# Exploring a nanobody interface with a DUF2007 protein

The starting design was a 116-residue nanobody that sat side-on against its target, a bacterial DUF2007 domain-containing protein, using its framework as well as its CDR loops. Every structure and outcome here came from computation, and no affinity was measured.

The target sequence: MDEQPLEVIYQAQNSAEAEMLCGLLKSNGVKCVLLDRNASGMVAGFGPAIPVRLAVIPEDREKALEILKSFEYDAE

The starting nanobody: EVKLVESGGGLVQPGGSLRLSCAASGSIFPLKDMGWYRQTPGKQRDLVADIDRGGTAVYGDSVKGRFTISRDNTKNTVYLQMNSLKPEDTAVYYCYGLLNKYIMYWGQGTQVTVSS

Here is the predicted structure of the unmutated complex.
């Protein structure tokens, strides 16, 4: 297995939530990557909070969603 | 193209130690995140340890306190010090790395066997 694209599984409301969930996933055996917008997302700060997407390898999708569900997070 | 090469696996008795290394080539910049997964036959791969470019590490709960991940950005190399090894740690250990936030690169794996 040489390379693999990541799959978005959850969109956090803000970076604090994203960091916490990413740490939770990692401690439970799932590598999570935060896909944040570049600096231009901060310029759009007059709108809703800038969401941060959580991405995992495809094989970890179901495990990641189960972990989030067990801590009462909606994966949608 | 990024290439990852693991080394340091082998056979060890329970309570023993091993040090894994994984060197990345094909990138002139340090990879973003690097780390280790492991896979036991018939099971999904599990994250063992992850370290970002700045040196912040996160561990899977089953290895926390026993394993230590570190990296050398000048060599684009990640290390896993495995202490107090248990039979449950027997697995193929795969190094991974992120060149950017969209693509995970994998090594070919190195066998670690913990057995009397």
């Amino acid at each position: 297995m040489d390379e693999q694209p990541l799959e978005v599984i959850y969109q956090a409301q803000n970076s604090a939530e994203a960091e916490m969930l990413c740490g939770l996933l990692k401690s439970n055996g799932v590598k999570c990557v935060l896909l944040d917008r570049n600096a231009s997302g901060m310029v759009a700060g007059f709108g809703p909070a800038i969401p941060v997407r959580l991405a995992v390898i495809p094989e970890d999708r179901e495990k990641a969603l189960e972990i989030l569900k067990s801590f009462e997070y909606d994966a949608e | 193209e990024v290439k990852l090469v693991e080394s340091g696996g082998g056979l060890v008795q329970p309570g023993g130690s091993l040090r894994l290394s994984c060197a990345a080539s094909g990138s002139i910049f340090p990879l973003k995140d690097m780390g280790w997964y492991r896979q036991t036959p018939g099971k999904q791969r599990d994250l063992v340890a992850d370290i970002d470019r700045g040196g912040t590490a996160v561990y899977g709960d089953s290895v926390k306190g026993r394993f230590t991940i570190s990296r050398d950005n000048t060599k684009n190399t990640v290390y896993l010090q495995m202490n107090s090894l248990k039979p449950e740690d027997t697995a193929v250990y795969y190094c991974y790395g992120l060149l950017n936030k969209y693509i995970m690169y994998w090594g070919q794996g190195t066998q670690v066997t913990v057995s009397s």

Residues were numbered sequentially along each chain, without an antibody numbering scheme. At the centre lay target K31, surrounded by binder D33, Y37, L47, D50, Y96 and M104. Both aspartates formed salt bridges with it, and D50 also paired with target K26. Nearby, binder Y102, M104 and W106 made backbone hydrogen bonds with target L6, Q4 and D2.

Each variant was compared with the parent sequence, meaning the best design up to that point.

## 1. Positions 98 and 102

The first variant changed L to F at position 98 and Y to R at position 102, both in CDR3. Binder L98 had rested against target V33, while Y102 had shared a backbone hydrogen bond with target L6.

Predicted affinity fell. The nanobody could not be placed reliably, so its new contacts were unknown. A bulky ring or a new charge may have suited this nonpolar patch poorly, but neither could be singled out.

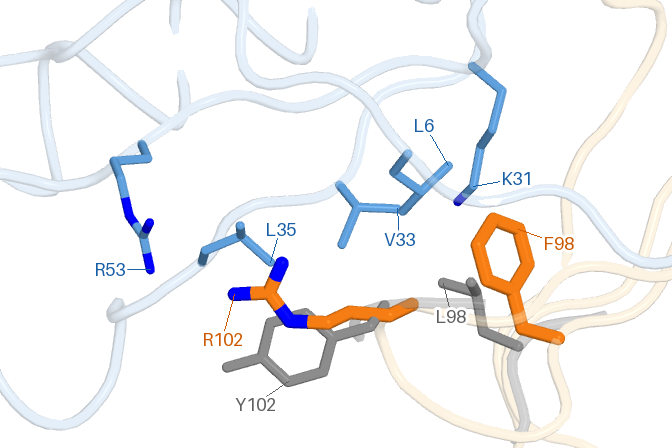
Binder L to F at position 98 and Y to R at position 102, with old side chains gray, new ones orange, and target L6, K31, V33, L35 and R53 blue. In every panel, a dashed line is a polar contact in that particular model; the text goes by what most predictions agree on, which may be fewer bonds.

## 2. Position 50

Next came D to F at position 50, in CDR2, where the aspartate had formed salt bridges with target K26 and K31.

This was predicted to weaken binding severely, and no trustworthy arrangement of the complex emerged. Phenylalanine carries no charge, so the mutation probably deprived both lysines of a partner, and its ring may also have crowded them.

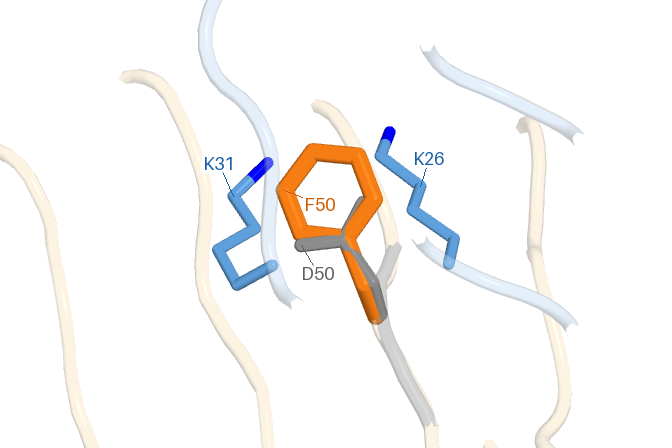
D to F at position 50, overlaid on the parent's pose beside target K26 and K31.

## 3. Position 105

At the end of CDR3, the mutation was Y to L at position 105. The tyrosine had leaned against target E3.

The change was predicted to improve binding, and this variant became the parent sequence. Binder L105 lay against target D2 instead. A smaller side chain may have fitted more easily beside the target's N-terminus, although the contact shift alone did not explain the gain.

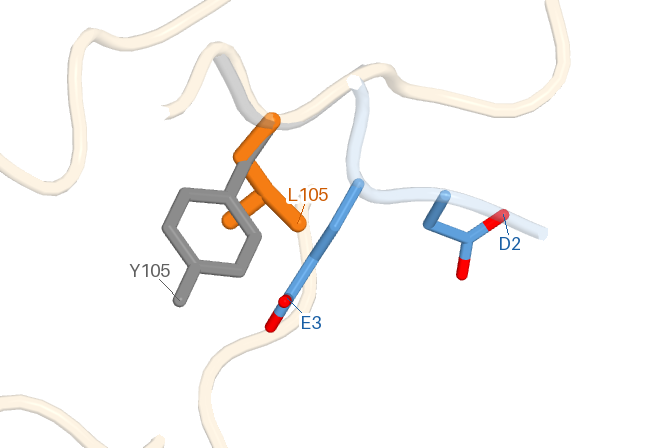
Y to L at position 105, beside target D2 and E3.

## 4. Positions 58 and 101

This variant combined V to A at position 58, in CDR2, with K to P at position 101, in CDR3. Binder V58 had contacted target K26, and K101 had rested on target L35.

Predicted affinity rose, and both mutations were carried forward. Binder A58 still met target K26, P101 only grazed target L6, V33 and L35, and binder L99 gained a contact with target E3. Proline restricts the backbone and may have steadied a useful loop shape, but its contribution could not be separated from the alanine's.

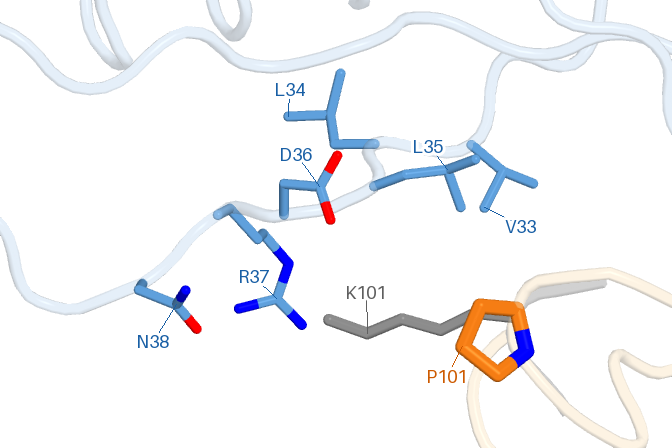
K to P at position 101, with the target stretch from V33 to N38.

## 5. Position 28

In CDR1, I to D at position 28 replaced a residue that had no lasting contact with the target.

Predicted affinity held roughly level, and the parent sequence was kept. The aspartate also stayed clear of the target, presumably too far away for its charge to matter.

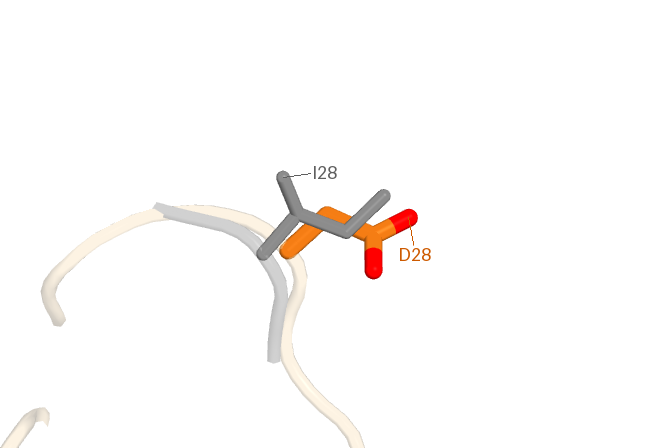
I to D at position 28, with no target residue near enough to show.

## 6. Position 50

Here the mutation was D to P at position 50. In the parent sequence, this aspartate paired with target K26 and K31 and also pressed against K31.

Predicted affinity fell steeply, and the nanobody's placement became uncertain. Proline may have distorted the local backbone. Yet two very different replacements had now fared alike, which pointed to the lost negative charge as the likely common cause.

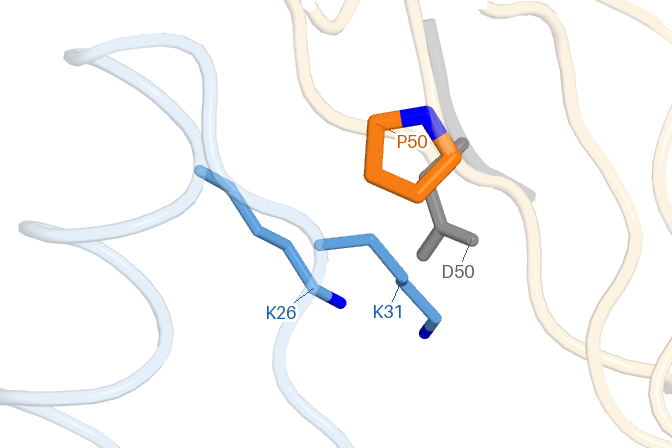
D to P at position 50, overlaid on the parent's pose with target K26 and K31.

## 7. Positions 53 and 98

The next pair was R to F at position 53, in CDR2, and L to I at position 98. Binder R53 had made no consistent target contact, whereas L98 had sat against target V33.

Together they were expected neither to help nor to hurt, and they were not retained. Binder F53 remained off the interface, I98 kept the contact with target V33, and binder M104 regained contact with target K31. Isoleucine apparently offered much the same nonpolar surface as leucine.

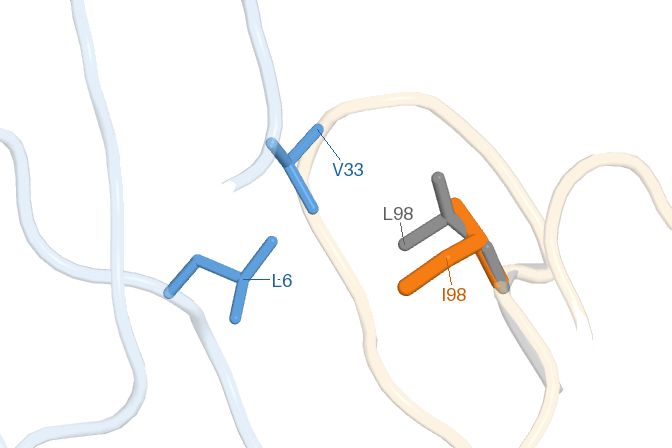
L to I at position 98, near target L6 and V33.

## 8. Position 55

Also in CDR2 came G to L at position 55, where the glycine had not engaged the target in any sustained way.

Binding was predicted to stay much the same, so the parent sequence stood. Leucine found no stable contact either, suggesting that its added bulk had nothing on the target to rest against.

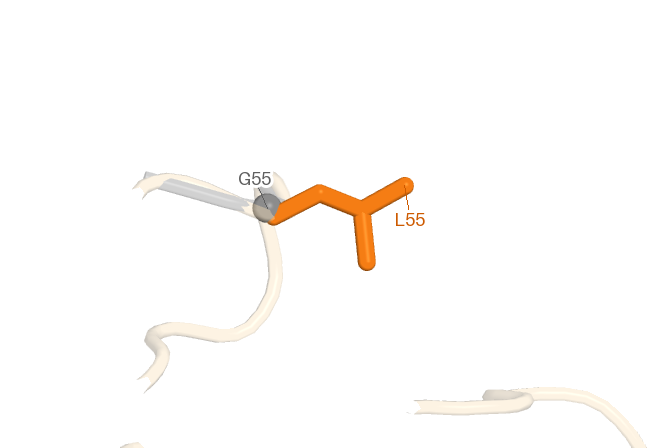
G to L at position 55, with no target residue within drawing range.

## 9. Positions 31 and 98

This variant joined L to F at position 31, in CDR1, with L to I at position 98. Binder L31 had lain outside the interface, and L98 had touched target V33.

There was little change in predicted affinity, and neither mutation was kept. Binder F31 remained unengaged, while I98 still met target V33. Binder M104 traded its side-chain contact with target L6 for one with K31, and binder L99 lost touch with target E3. Those contacts seemed able to shift at little net cost.

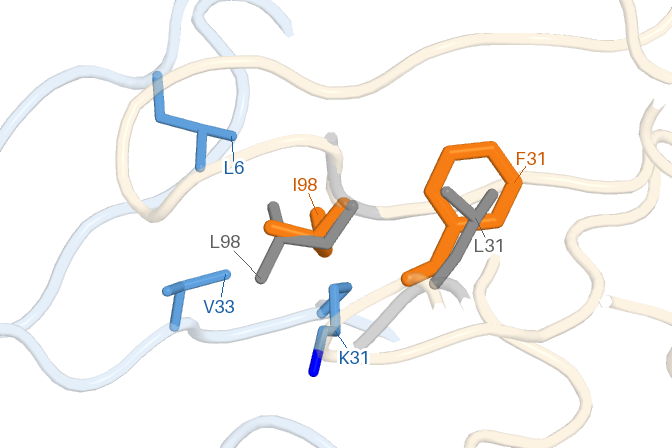
Binder L to F at position 31 and L to I at position 98, with target L6, K31 and V33.

## 10. Positions 101 and 102

Two CDR3 neighbours changed together: P to F at position 101 and Y to V at position 102. The proline had brushed target L6, V33 and L35. The tyrosine had rested on target L35 and hydrogen-bonded to L6 through the backbone.

The pair was predicted to impair binding and was dropped. Binder F101 only skimmed target L6, V33, L35 and R37. V102 kept the backbone bond but lost the packing against target L35, and binder L99 no longer met target E3. A looser loop, poorer coverage of target L35, or both could have been responsible.

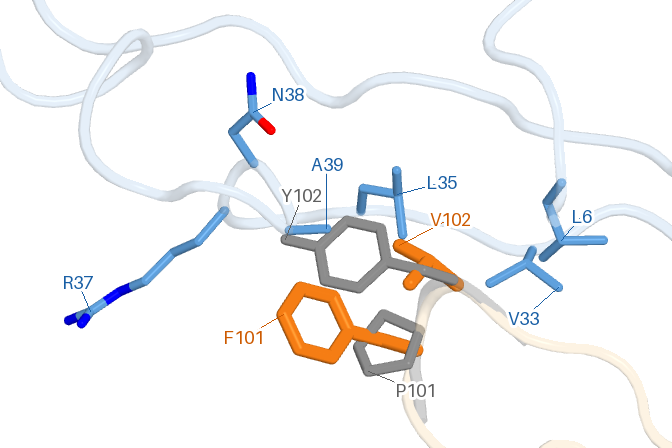
P to F at position 101 and Y to V at position 102, with target residues including L6, V33, L35 and R37.

## 11. Positions 33 and 102

Next were D to N at position 33, in CDR1, and Y to F at position 102. Binder D33 had formed a salt bridge with target K31, while Y102 had contacted target L35 and the backbone of L6.

This combination was expected to hurt badly, and it yielded no dependable picture of the interface. Asparagine keeps aspartate's shape without its charge, whereas phenylalanine removes only tyrosine's hydroxyl. Loss of the salt bridge was therefore the likelier cause, though neither mutation was tried alone.

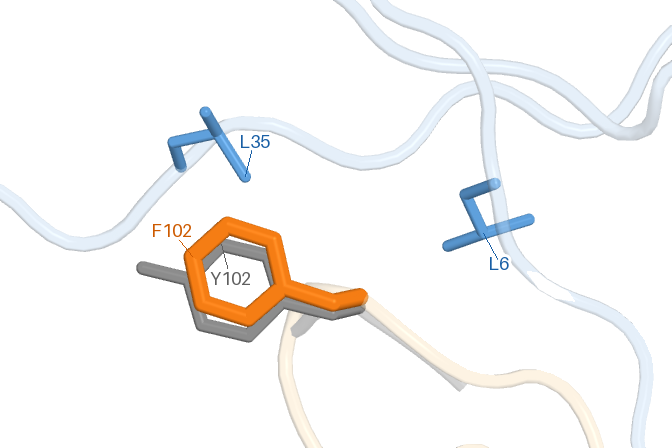
Y to F at position 102, beside target L6 and L35.

## 12. Positions 104 and 105

This variant carried M to Y at position 104 and L to N at position 105. Binder M104 had nestled against target L6 and made a backbone hydrogen bond with Q4. L105 had only light contact with target D2 and E3.

Predicted affinity fell sharply, and the modelled complex was too uncertain to interpret. A rigid ring may not have fitted where flexible methionine did, or asparagine may have unsettled the neighbouring backbone pairing. The parent sequence stayed.

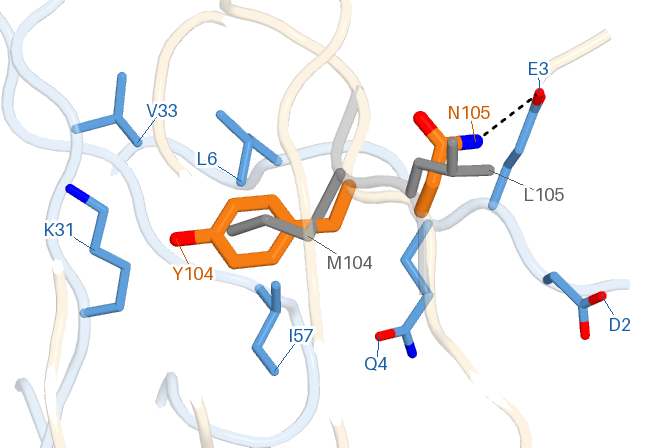
M to Y at position 104 and L to N at position 105, with target residues including D2, E3, Q4 and L6.

## 13. Position 57

Back in CDR2, the mutation was A to P at position 57. The alanine had no regular partner on the target.

The predicted effect on binding was negligible, and alanine was retained. Proline made no steady contact either, and the backbone apparently accommodated it without disturbing the interface.

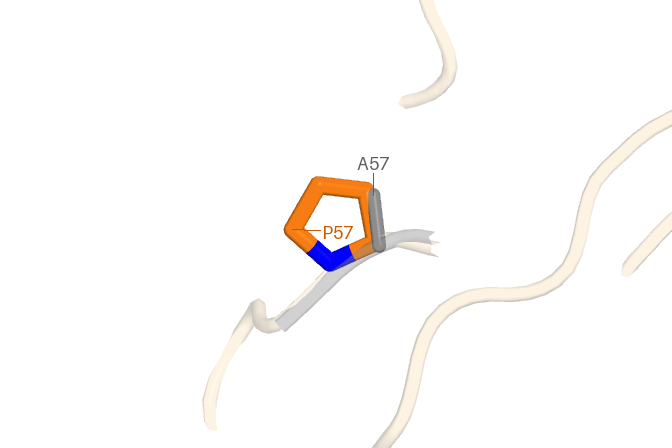
A to P at position 57, with no target residue close enough to appear.

## 14. Position 102

Y to L at position 102 came on its own. The tyrosine had lain against target L35, its backbone bonded to target L6.

Predicted affinity barely moved, leaving the parent sequence in place. Leucine preserved both interactions. That suggested an aromatic ring was unnecessary here, since another sizeable nonpolar side chain could reach target L35.

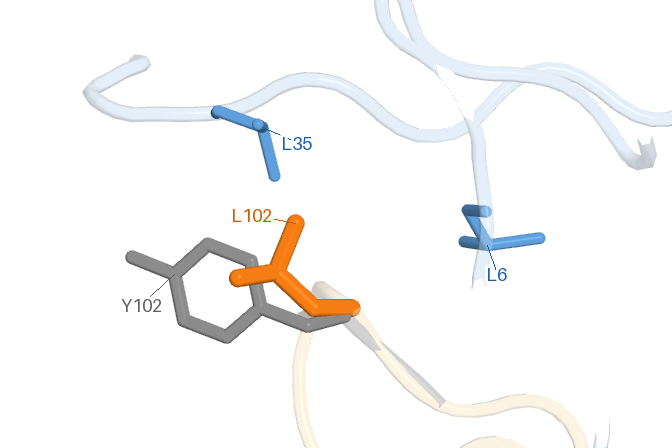
Y to L at position 102, next to target L6 and L35.

## 15. Position 105

Then came L to V at position 105, where leucine had just grazed target D2 and E3.

This was predicted neither to strengthen nor to weaken binding appreciably, so leucine stayed. Valine settled against target E3, as the original tyrosine had. The earlier gain thus seemed more related to a compact aliphatic side chain than to which target residue it touched.

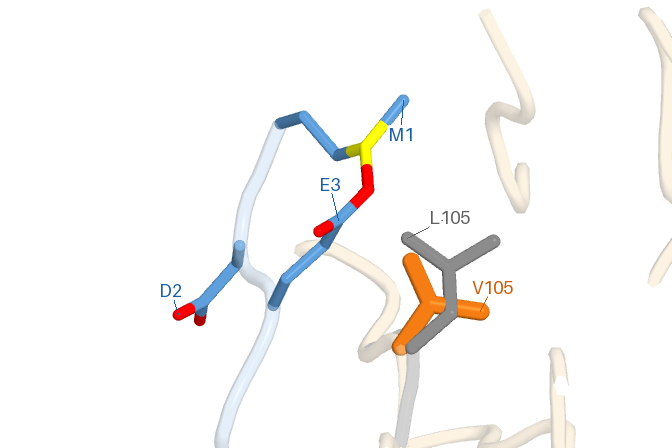
L to V at position 105, beside target M1, D2 and E3.

## 16. Positions 32 and 99

This variant paired K to Q at position 32, in CDR1, with L to I at position 99, in CDR3. Binder K32 had lacked a persistent target contact, and L99 had touched target E3.

Expected affinity was essentially unchanged, and the pair was not adopted. Binder Q32 stayed off the interface, and I99 maintained the contact with target E3, so the target probably met a very similar surface.

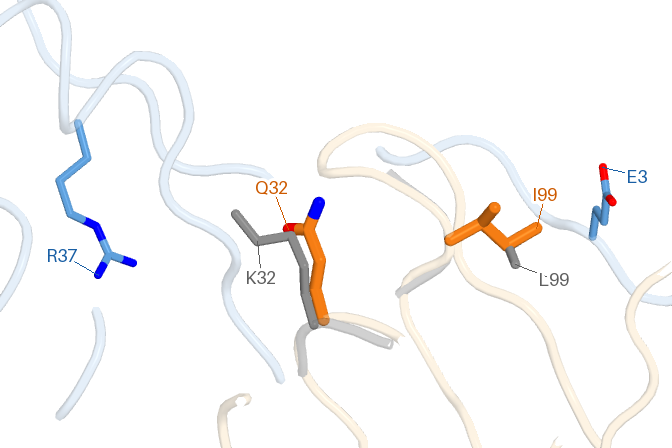
K to Q at position 32 and L to I at position 99, with target E3 and R37.

## The final design and what the target favored

The best design overall was variant 4, carrying V to A at position 58, K to P at position 101 and Y to L at position 105. Its predicted binding was far better than the starting design's, although its interface was modelled with only moderate confidence.

The final sequence: EVKLVESGGGLVQPGGSLRLSCAASGSIFPLKDMGWYRQTPGKQRDLVADIDRGGTAAYGDSVKGRFTISRDNTKNTVYLQMNSLKPEDTAVYYCYGLLNPYIMLWGQGTQVTVSS

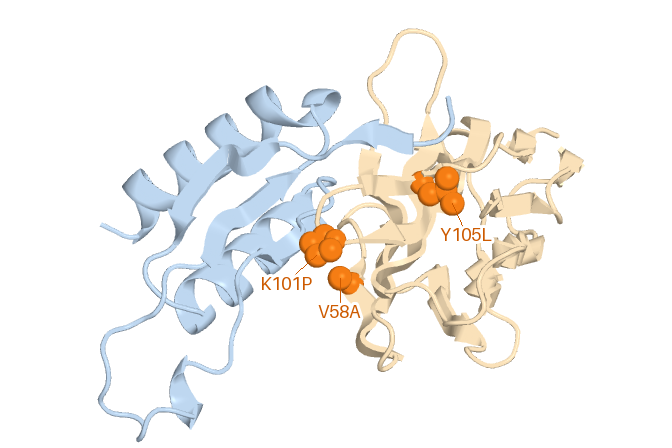
The whole final complex, with the target pale blue, the binder pale orange and side chains that differ from the start as orange spheres.

Above all, the predictions favored acidic side chains facing target K26 and K31. The evidence was strongest for binder D50 and suggestive for D33. Binder Y37, L47 and Y96 also surrounded target K31, and binder D46 paired with target K63, but these positions were never varied.

Along the target's N-terminal stretch, the favored design kept backbone hydrogen bonds from binder positions 102, 104 and 106. The predictions accepted leucine or isoleucine at 98 and 99, and tyrosine or leucine at 102, against target L35. They preferred a compact aliphatic residue to tyrosine at 105, and favored alanine at 58 and proline at 101 as a pair.

Mutations away from the interface offered no predicted gain. The predictions argued against removing the negative charges beside the target's lysines. They also disfavored variants with aromatic rings at binder positions 98, 101 or 104, although each ring arrived with a second mutation that may have caused the loss.